The target was the phage head closure protein from Sphingomonas.

Target sequence: MKRGKGLSSRLNNEIEIVRKVETDTGTGGSTESWQVLAKVPAEVICLSGREVLTEKVLQGIRVYRITIRHRTDVSEECQVRYGDEDLNIRAALDPKGQREETVILADTDGALPTR

Starting nanobody, numbered sequentially along the chain: QVQLQESGGGLVQAGGSLRLSCAASGNTSNIGETGWYRQAPGKERELVASIGKYGTTNYADSVKGRFTISRDNAKNTVYLQMNSLKPEDTAVYYCAAREFKIDLERLEYVEIGLYWGQGTQVTVSS

Computed backbone of the complex, before any changes:
Amino acid sequence: MKRGKGLSSRLNNEIEIVRKVETDTGTGGSTESWQVLAKVPAEVICLSGREVLTEKVLQGIRVYRITIRHRTDVSEECQVRYGDEDLNIRAALDPKGQREETVILADTDGALPTR
Amino acid sequence: QVQLQESGGGLVQAGGSLRLSCAASGNTSNIGETGWYRQAPGKERELVASIGKYGTTNYADSVKGRFTISRDNAKNTVYLQMNSLKPEDTAVYYCAAREFKIDLERLEYVEIGLYWGQGTQVTVSS
Repeated sequence: MKRGKGLSSRLNNEIEIVRKVETDTGTGGSTESWQVLAKVPAEVICLSGREVLTEKVLQGIRVYRITIRHRTDVSEECQVRYGDEDLNIRAALDPKGQREETVILADTDGALPTR
Repeated sequence: QVQLQESGGGLVQAGGSLRLSCAASGNTSNIGETGWYRQAPGKERELVASIGKYGTTNYADSVKGRFTISRDNAKNTVYLQMNSLKPEDTAVYYCAAREFKIDLERLEYVEIGLYWGQGTQVTVSS
């Protein structure tokens, strides 16, 4: 049986993973900024453009499935930068449990500007 | 189950304004998108505006710049502010809510419900 491409050959794009940090201003408030956790190779698949699911596609919201090498510091509190797009993470998991890859579901709904 | 109640329709002169409300009740935690649709006599129902669970909005070209969709999460209510109304905006306006969940095997959204209100008439006289 012929397997698909190995992980390294599928990682043809690049993303940044960012997390929000709050800094106390000392004046009774806080500021928010974004810390870059990593800039990594990724497989990026746009699910919104699949031919089968027009009724199941959120209106005006792009949805992506993103595959990277395994990491444990990626959660729903992070955002992804992909080109000019900022994306919220909705799920991040290791589907095989083998600590080889992390697969992320992300979309543009309500994503904050990170730059 | 989700129930939707529209209000705010009525008769208005061209150039006027109306604000529609869509109050949701029931289990709204999985609503991924709420939108306004309209249907004029003899025409198909069309999307007017929608708002995602996290605030991203979308508008039909025919209403951009005139209509604004917004949401008050504390009241579970979505609003459509309609300004600069034209006679061609005359229709029954329907609120719809789309329920989604994440399929963890395919890692994608799956629509699991679609709920409609009963509609509210908007009539714009010239």

All structures described here, and every gain, loss or lack of change in binding, were computed rather than measured.

The first mutant carried K53R in CDR2, where the lysine's backbone had hydrogen-bonded to target D109. The substitution was predicted to boost binding. Arginine kept that bond, while the pose shifted and binder E33 traded target Q59 for backbone hydrogen bonds to G60 and I61. The benefit may therefore have been indirect. This mutant became the reference, the design on which further substitutions were made.

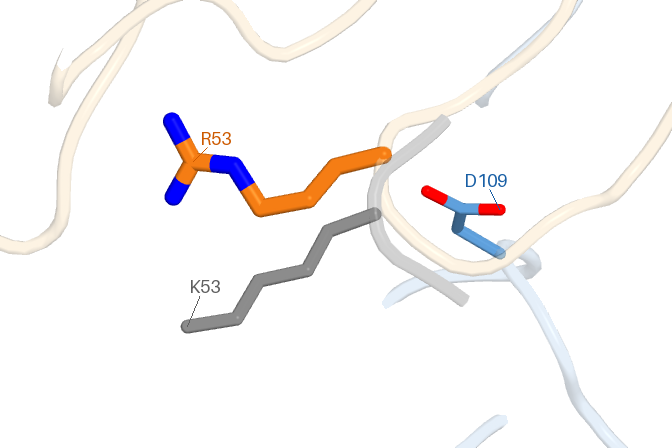
K53R beside target D109, with the old side chain gray, the new one orange and target residues blue. Dashes in these pictures mark polar contacts in a single prediction; the text follows the consensus of the predictions, so the two can differ.

G52A in CDR2 was next paired with L107P in CDR3. The glycine had grazed target I61 and D109; the leucine had packed against target L93, P95 and V103, its backbone bonded to R65. Predicted binding rose, and both substitutions entered the reference. Alanine rested on target I61, while proline kept the backbone bond and lay against target R65, L93, V103 and L105. Binder E33 returned to target Q59 as the pose moved again. Added packing or a stiffer loop may have helped, though neither substitution could be credited alone.

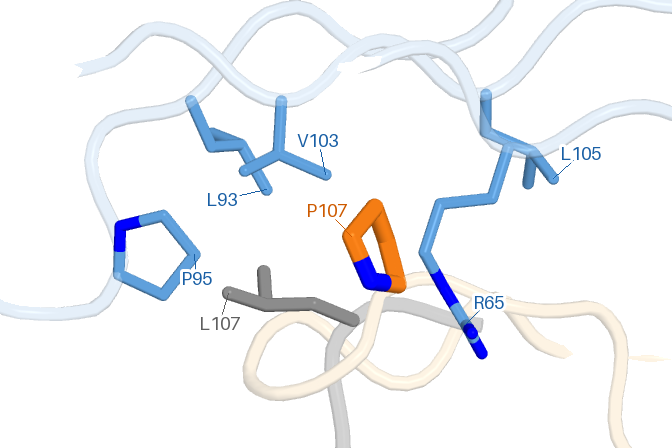
L107P among target R65, L93, P95, V103 and L105.

Y54W in CDR2 was combined with R98K and Y109V in CDR3. Binder Y54 had contacted target R90 and D109, and binder R98 had bonded to the backbone of target E55, K56 and V57. Binder Y109 had packed on target L58 and V63 and hydrogen-bonded to D107. The trio was predicted to diminish binding sharply, and no reliable pose emerged. Lysine offers fewer hydrogen-bond donors than arginine, valine lacks tyrosine's reach and hydroxyl, and tryptophan needs more room; any of these might have mattered.

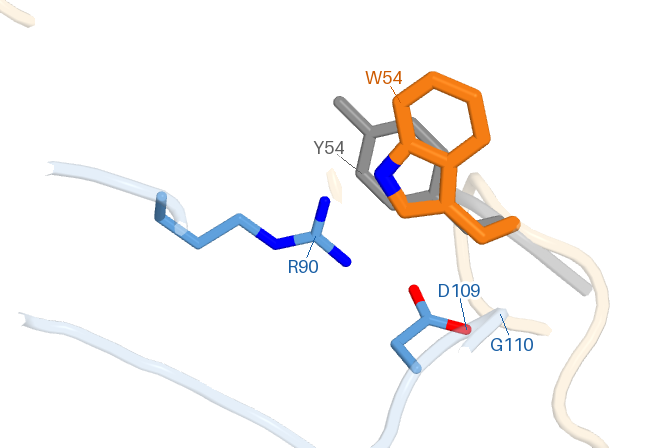
Y54W overlaid on the earlier pose, near target R90, D109 and G110.

F100S and I102T altered two CDR3 residues that had lain against the target, the former on L58 and the latter on R90 and L105. A large loss of binding was predicted, leaving the pose uncertain. Smaller, polar side chains probably covered the two target leucines poorly.

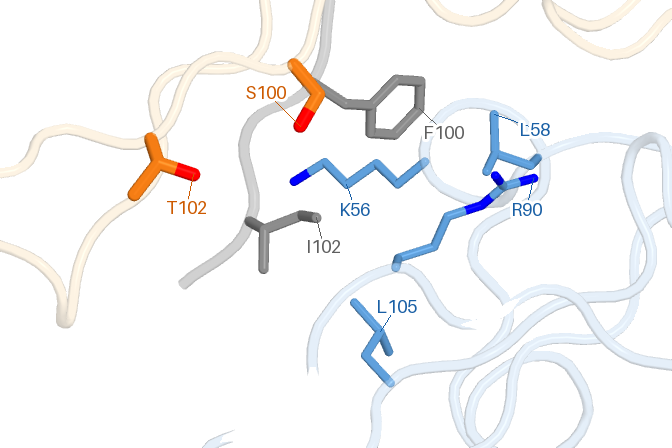
F100S and I102T overlaid on the earlier pose, with target K56, L58, R90 and L105.

Another mutant joined S50P and T56A in CDR2 with P107D. The serine had touched target Q59, the threonine had packed on target I61 and bonded to D109 through side chain and backbone, and the proline had covered the patch around target L93. Modelled binding fell steeply, with no dependable complex. Proline may have distorted the binder's strand, alanine had no hydroxyl to offer, and aspartate would have brought charge to a largely nonpolar surface.

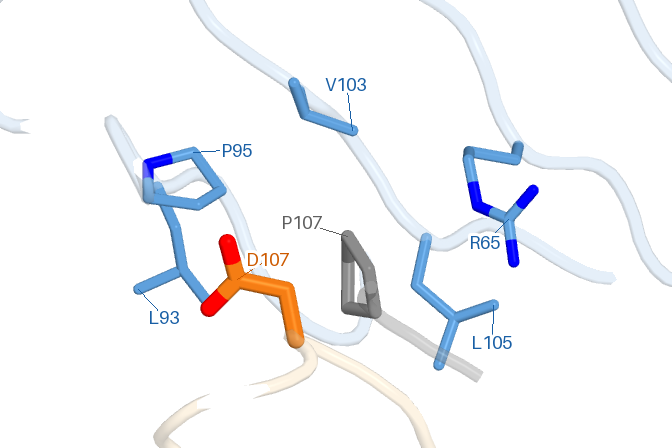
P107D overlaid on the earlier pose, among target R65, L93, P95, V103 and L105.

E33L in CDR1 was tested with R98D. The glutamate had touched target L58 and Q59, bonding to the latter's backbone, while the arginine had bonded to the target backbone from E55 to V57. The pair was predicted to diminish binding. In a shifted pose, the new leucine packed on target V57 and L58 and the aspartate on L58, while binder Y109 lost hold of that residue. Packing apparently could not replace the hydrogen bonds to this target loop.

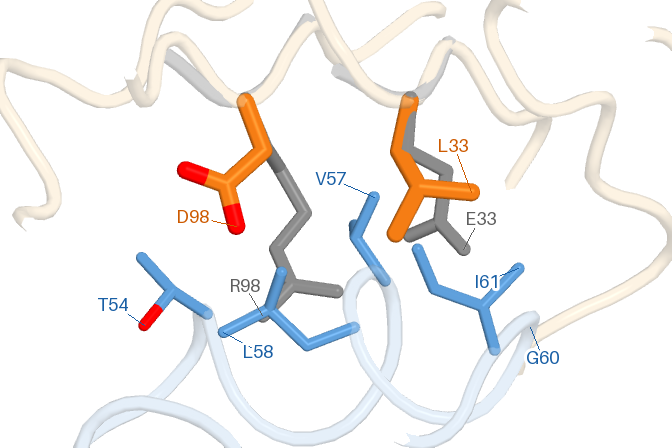
E33L and R98D, with the old binder overlaid on the new pose, near target T54, V57, L58, G60 and I61.

G32N in CDR1, T56I in CDR2 and E105G in CDR3 came together. The glycine and glutamate had only brushed target L58 and P95, respectively, whereas the threonine had engaged target I61 and D109. Binding was predicted to drop greatly, and the mutant could not be placed with confidence. The missing threonine hydroxyl was a plausible cause, although removing one glycine and adding another could also have reshaped the loops.

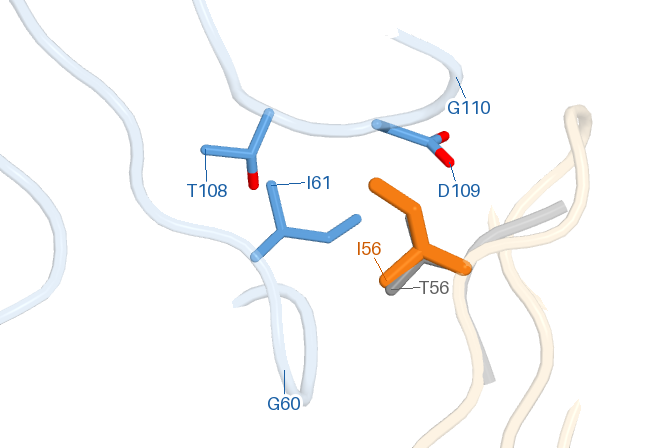
T56I overlaid on the earlier pose, near target G60, I61, T108, D109 and G110.

E33R reversed the charge of the residue bonded to target Q59, while P107L restored leucine where proline had met target R65, L93, V103 and L105. Together they were predicted to diminish binding severely, yielding no trustworthy pose. Because leucine had been accommodated in earlier designs, suspicion fell more on the arginine, which could not accept hydrogen bonds as glutamate did.

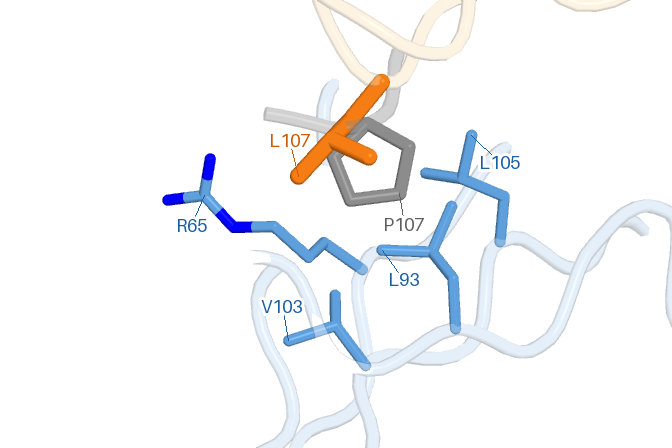
P107L beside target R65, L93, V103 and L105.

The next mutant combined G32L, the reversion R53K and, in CDR3, L104T. The glycine and arginine had made only marginal contact with target L58 and D109, respectively, and the leucine had packed on target L93. This combination was predicted to boost binding and became the reference. Binder L32 now packed on target L58, K53 remained peripheral, and T104 still touched target L93. Binder I102 also reached target A91, although A52 left target I61. Fuller coverage of target L58 was an attractive explanation, but its contribution was not isolated.

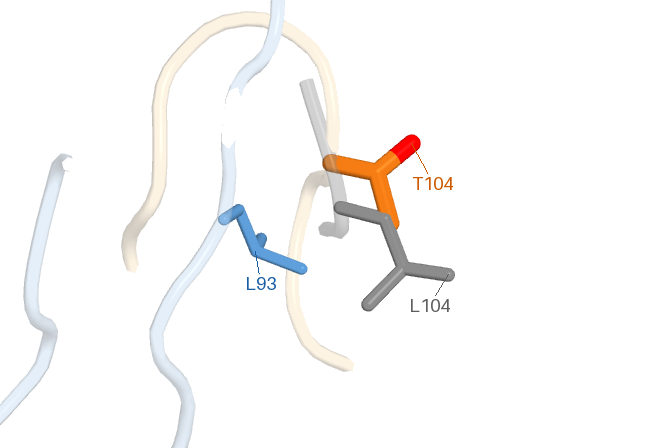
L104T beside target L93.

T56I was then made alone, at the threonine that had packed on target I61 and hydrogen-bonded to D109. The predicted result was much weaker binding, without a credible pose. Isoleucine shares threonine's branched shape but is larger and lacks the hydroxyl, suggesting that this site needed a small donor for the target's carboxylate. This substitution could also have accounted for the loss in the earlier triple mutant containing it.

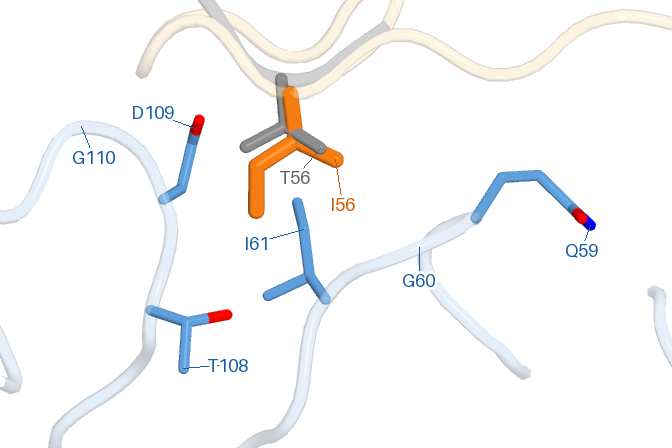
T56I overlaid on the earlier pose, with target Q59, I61 and D109 among its neighbors.

E108R and Y109A changed adjacent CDR3 residues. The glutamate had formed salt bridges with target R50 and R65; the tyrosine had packed on target L58, V63 and L105 and bonded to D107. Computed binding diminished drastically, and no convincing complex formed. The new arginine would have faced two like charges, while alanine probably left the nonpolar surface uncovered.

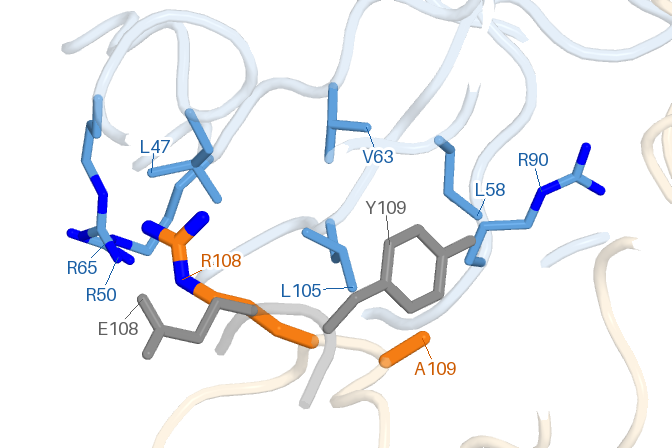
E108R and Y109A overlaid on the earlier pose, near target R50, L58, V63, R65 and L105.

R106E replaced a CDR3 arginine that had pressed against the similarly charged target R65. Predicted binding was essentially unchanged, so the reference was kept. Glutamate did form a salt bridge with target R65, and the contacts did not explain why this brought no gain. The cost of stripping water from the charges may have offset their attraction.

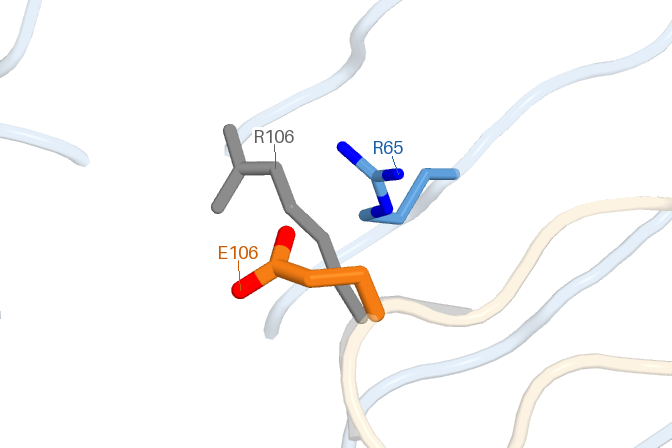
R106E beside target R65.

S50V, I102V and E108V introduced three valines. The serine had skimmed target Q59, the isoleucine had contacted target R90, A91 and L105, and the glutamate had paired with target R50 and R65. The mutant was predicted to diminish binding substantially. Binder V50 stayed marginal, V102 retained only target L105, and V108 exchanged the salt bridges for packing on target L47. Lost charge pairing and a shorter reach at position 102 were the likeliest causes.

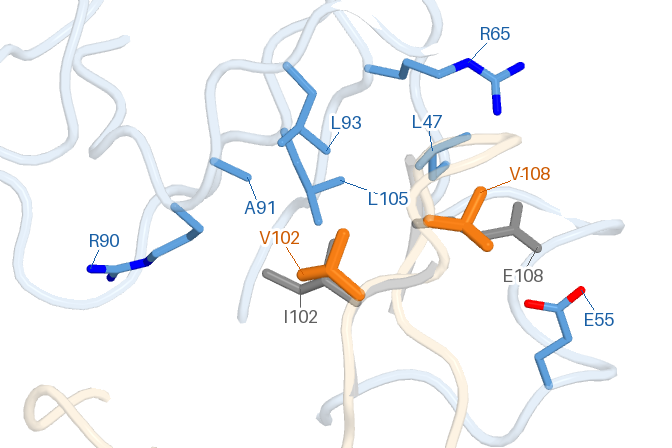
I102V and E108V near target L47, R65, R90, A91 and L105.

Within CDR3, I102T, P107A and Y109I altered three residues that had together spanned target L58, V63, R65, R90, A91, L93, P95, V103 and L105. A major decline in binding was predicted, with the pose unresolved. Each replacement was smaller, so the loop probably fitted the target's strands less closely, and isoleucine could not supply tyrosine's bond to target D107.

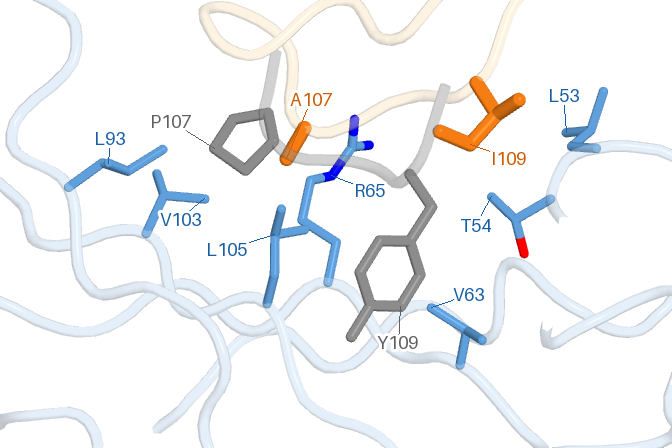
P107A and Y109I near target V63, R65, L93, V103 and L105.

Y54F removed just the hydroxyl from the CDR2 tyrosine, which had packed on target R90 and D109 and made a backbone bond to the latter. The substitution was predicted to diminish binding greatly. Phenylalanine kept only target R90, and binder N58, I102 and R106 each lost a contact. The hydroxyl had no hydrogen bond of its own to the target, so the contacts did not fully explain the effect; it may have helped orient the ring in these charged surroundings.

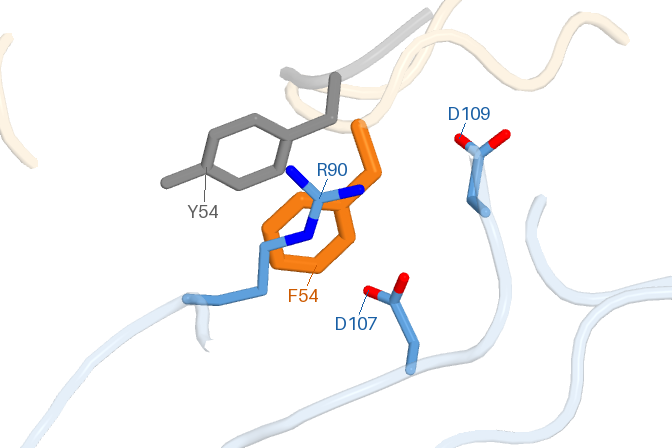
Y54F, with the old binder overlaid on the new pose, near target R90, D107 and D109.

R106S and E111G changed two CDR3 residues, of which the arginine had leaned on target R65 and the glutamate had no consistent partner on the target. Expected binding was far weaker, and no pose could be trusted. The contacts offered little explanation, since position 106 had tolerated charge reversal. Perhaps it needed a long side chain, or glycine loosened the loop.

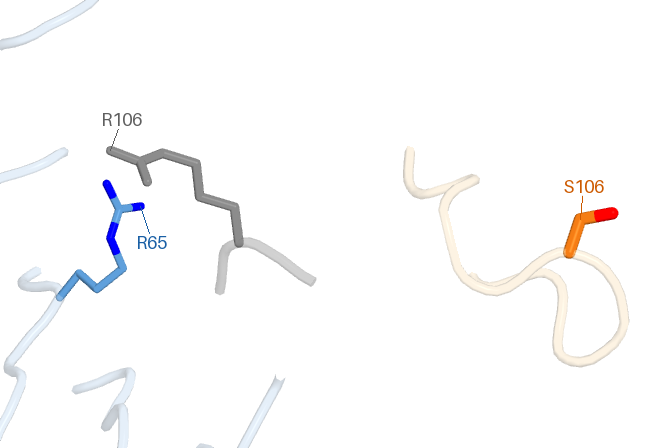
R106S overlaid on the earlier pose, beside target R65.

Y54K and T56H were combined with F100V. The tyrosine had contacted target R90 and D109, the threonine target I61 and D109, and the phenylalanine target L58. These substitutions were predicted to diminish binding heavily. In the shifted pose, lysine kept the backbone bond to target D109 but approached the positive R90. Histidine held target I61 without bonding to D109, and valine made no lasting contact. Repulsion, lost hydrogen bonds and poorer packing probably all contributed.

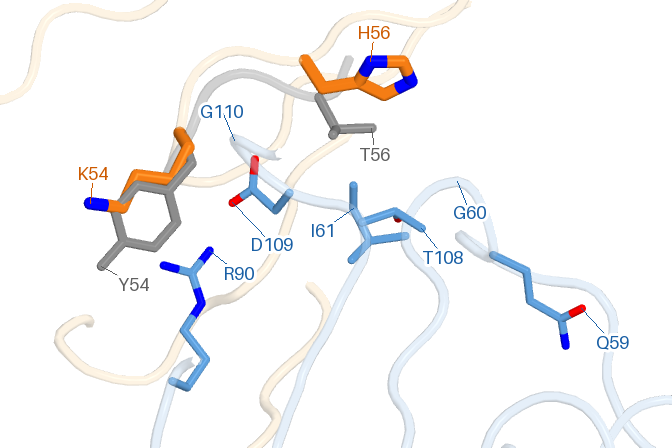
Y54K and T56H near target I61, R90, D109 and G110.

The best design overall was the reference produced by G32L, R53K and L104T. It differed from the start by G32L, G52A, L104T and L107P, and was predicted to bind far better, with a confidently modelled interface.

Final sequence: QVQLQESGGGLVQAGGSLRLSCAASGNTSNILETGWYRQAPGKERELVASIAKYGTTNYADSVKGRFTISRDNAKNTVYLQMNSLKPEDTAVYYCAAREFKIDTERPEYVEIGLYWGQGTQVTVSS

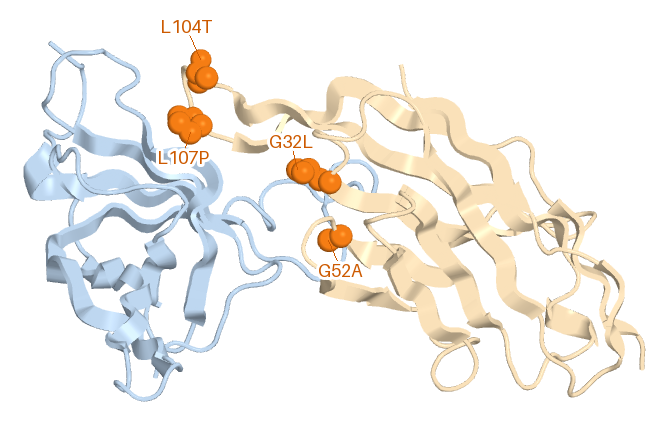
The final complex, with the target pale blue, the binder pale orange and side chains differing from the start as orange spheres.

The predictions favored a binder that combined nonpolar packing with precisely placed polar groups. Single substitutions gave the clearest evidence in CDR2, where Y54 and the small, hydroxyl-bearing T56 met target D109, supported by the backbone of binder G55. Even phenylalanine at 54 or isoleucine at 56 was strongly disfavored.

The remaining preferences came mostly from combined substitutions and were less certain. Target L58 was best covered by the large side chains of binder L32, F100 and Y109, with the tyrosine also bonding to target D107. Binder E33 and R98 supplied hydrogen bonds to the backbone of the same target loop. Binder I102 and P107 suited the surface around target A91, L93, V103 and L105, and a negative charge at binder position 108 complemented target R50 and R65. Position 106 accepted either charge. The predictions argued against shrinking the nonpolar contacts, removing the hydrogen-bonding groups, or placing positive charge at binder positions 33, 54 and 108.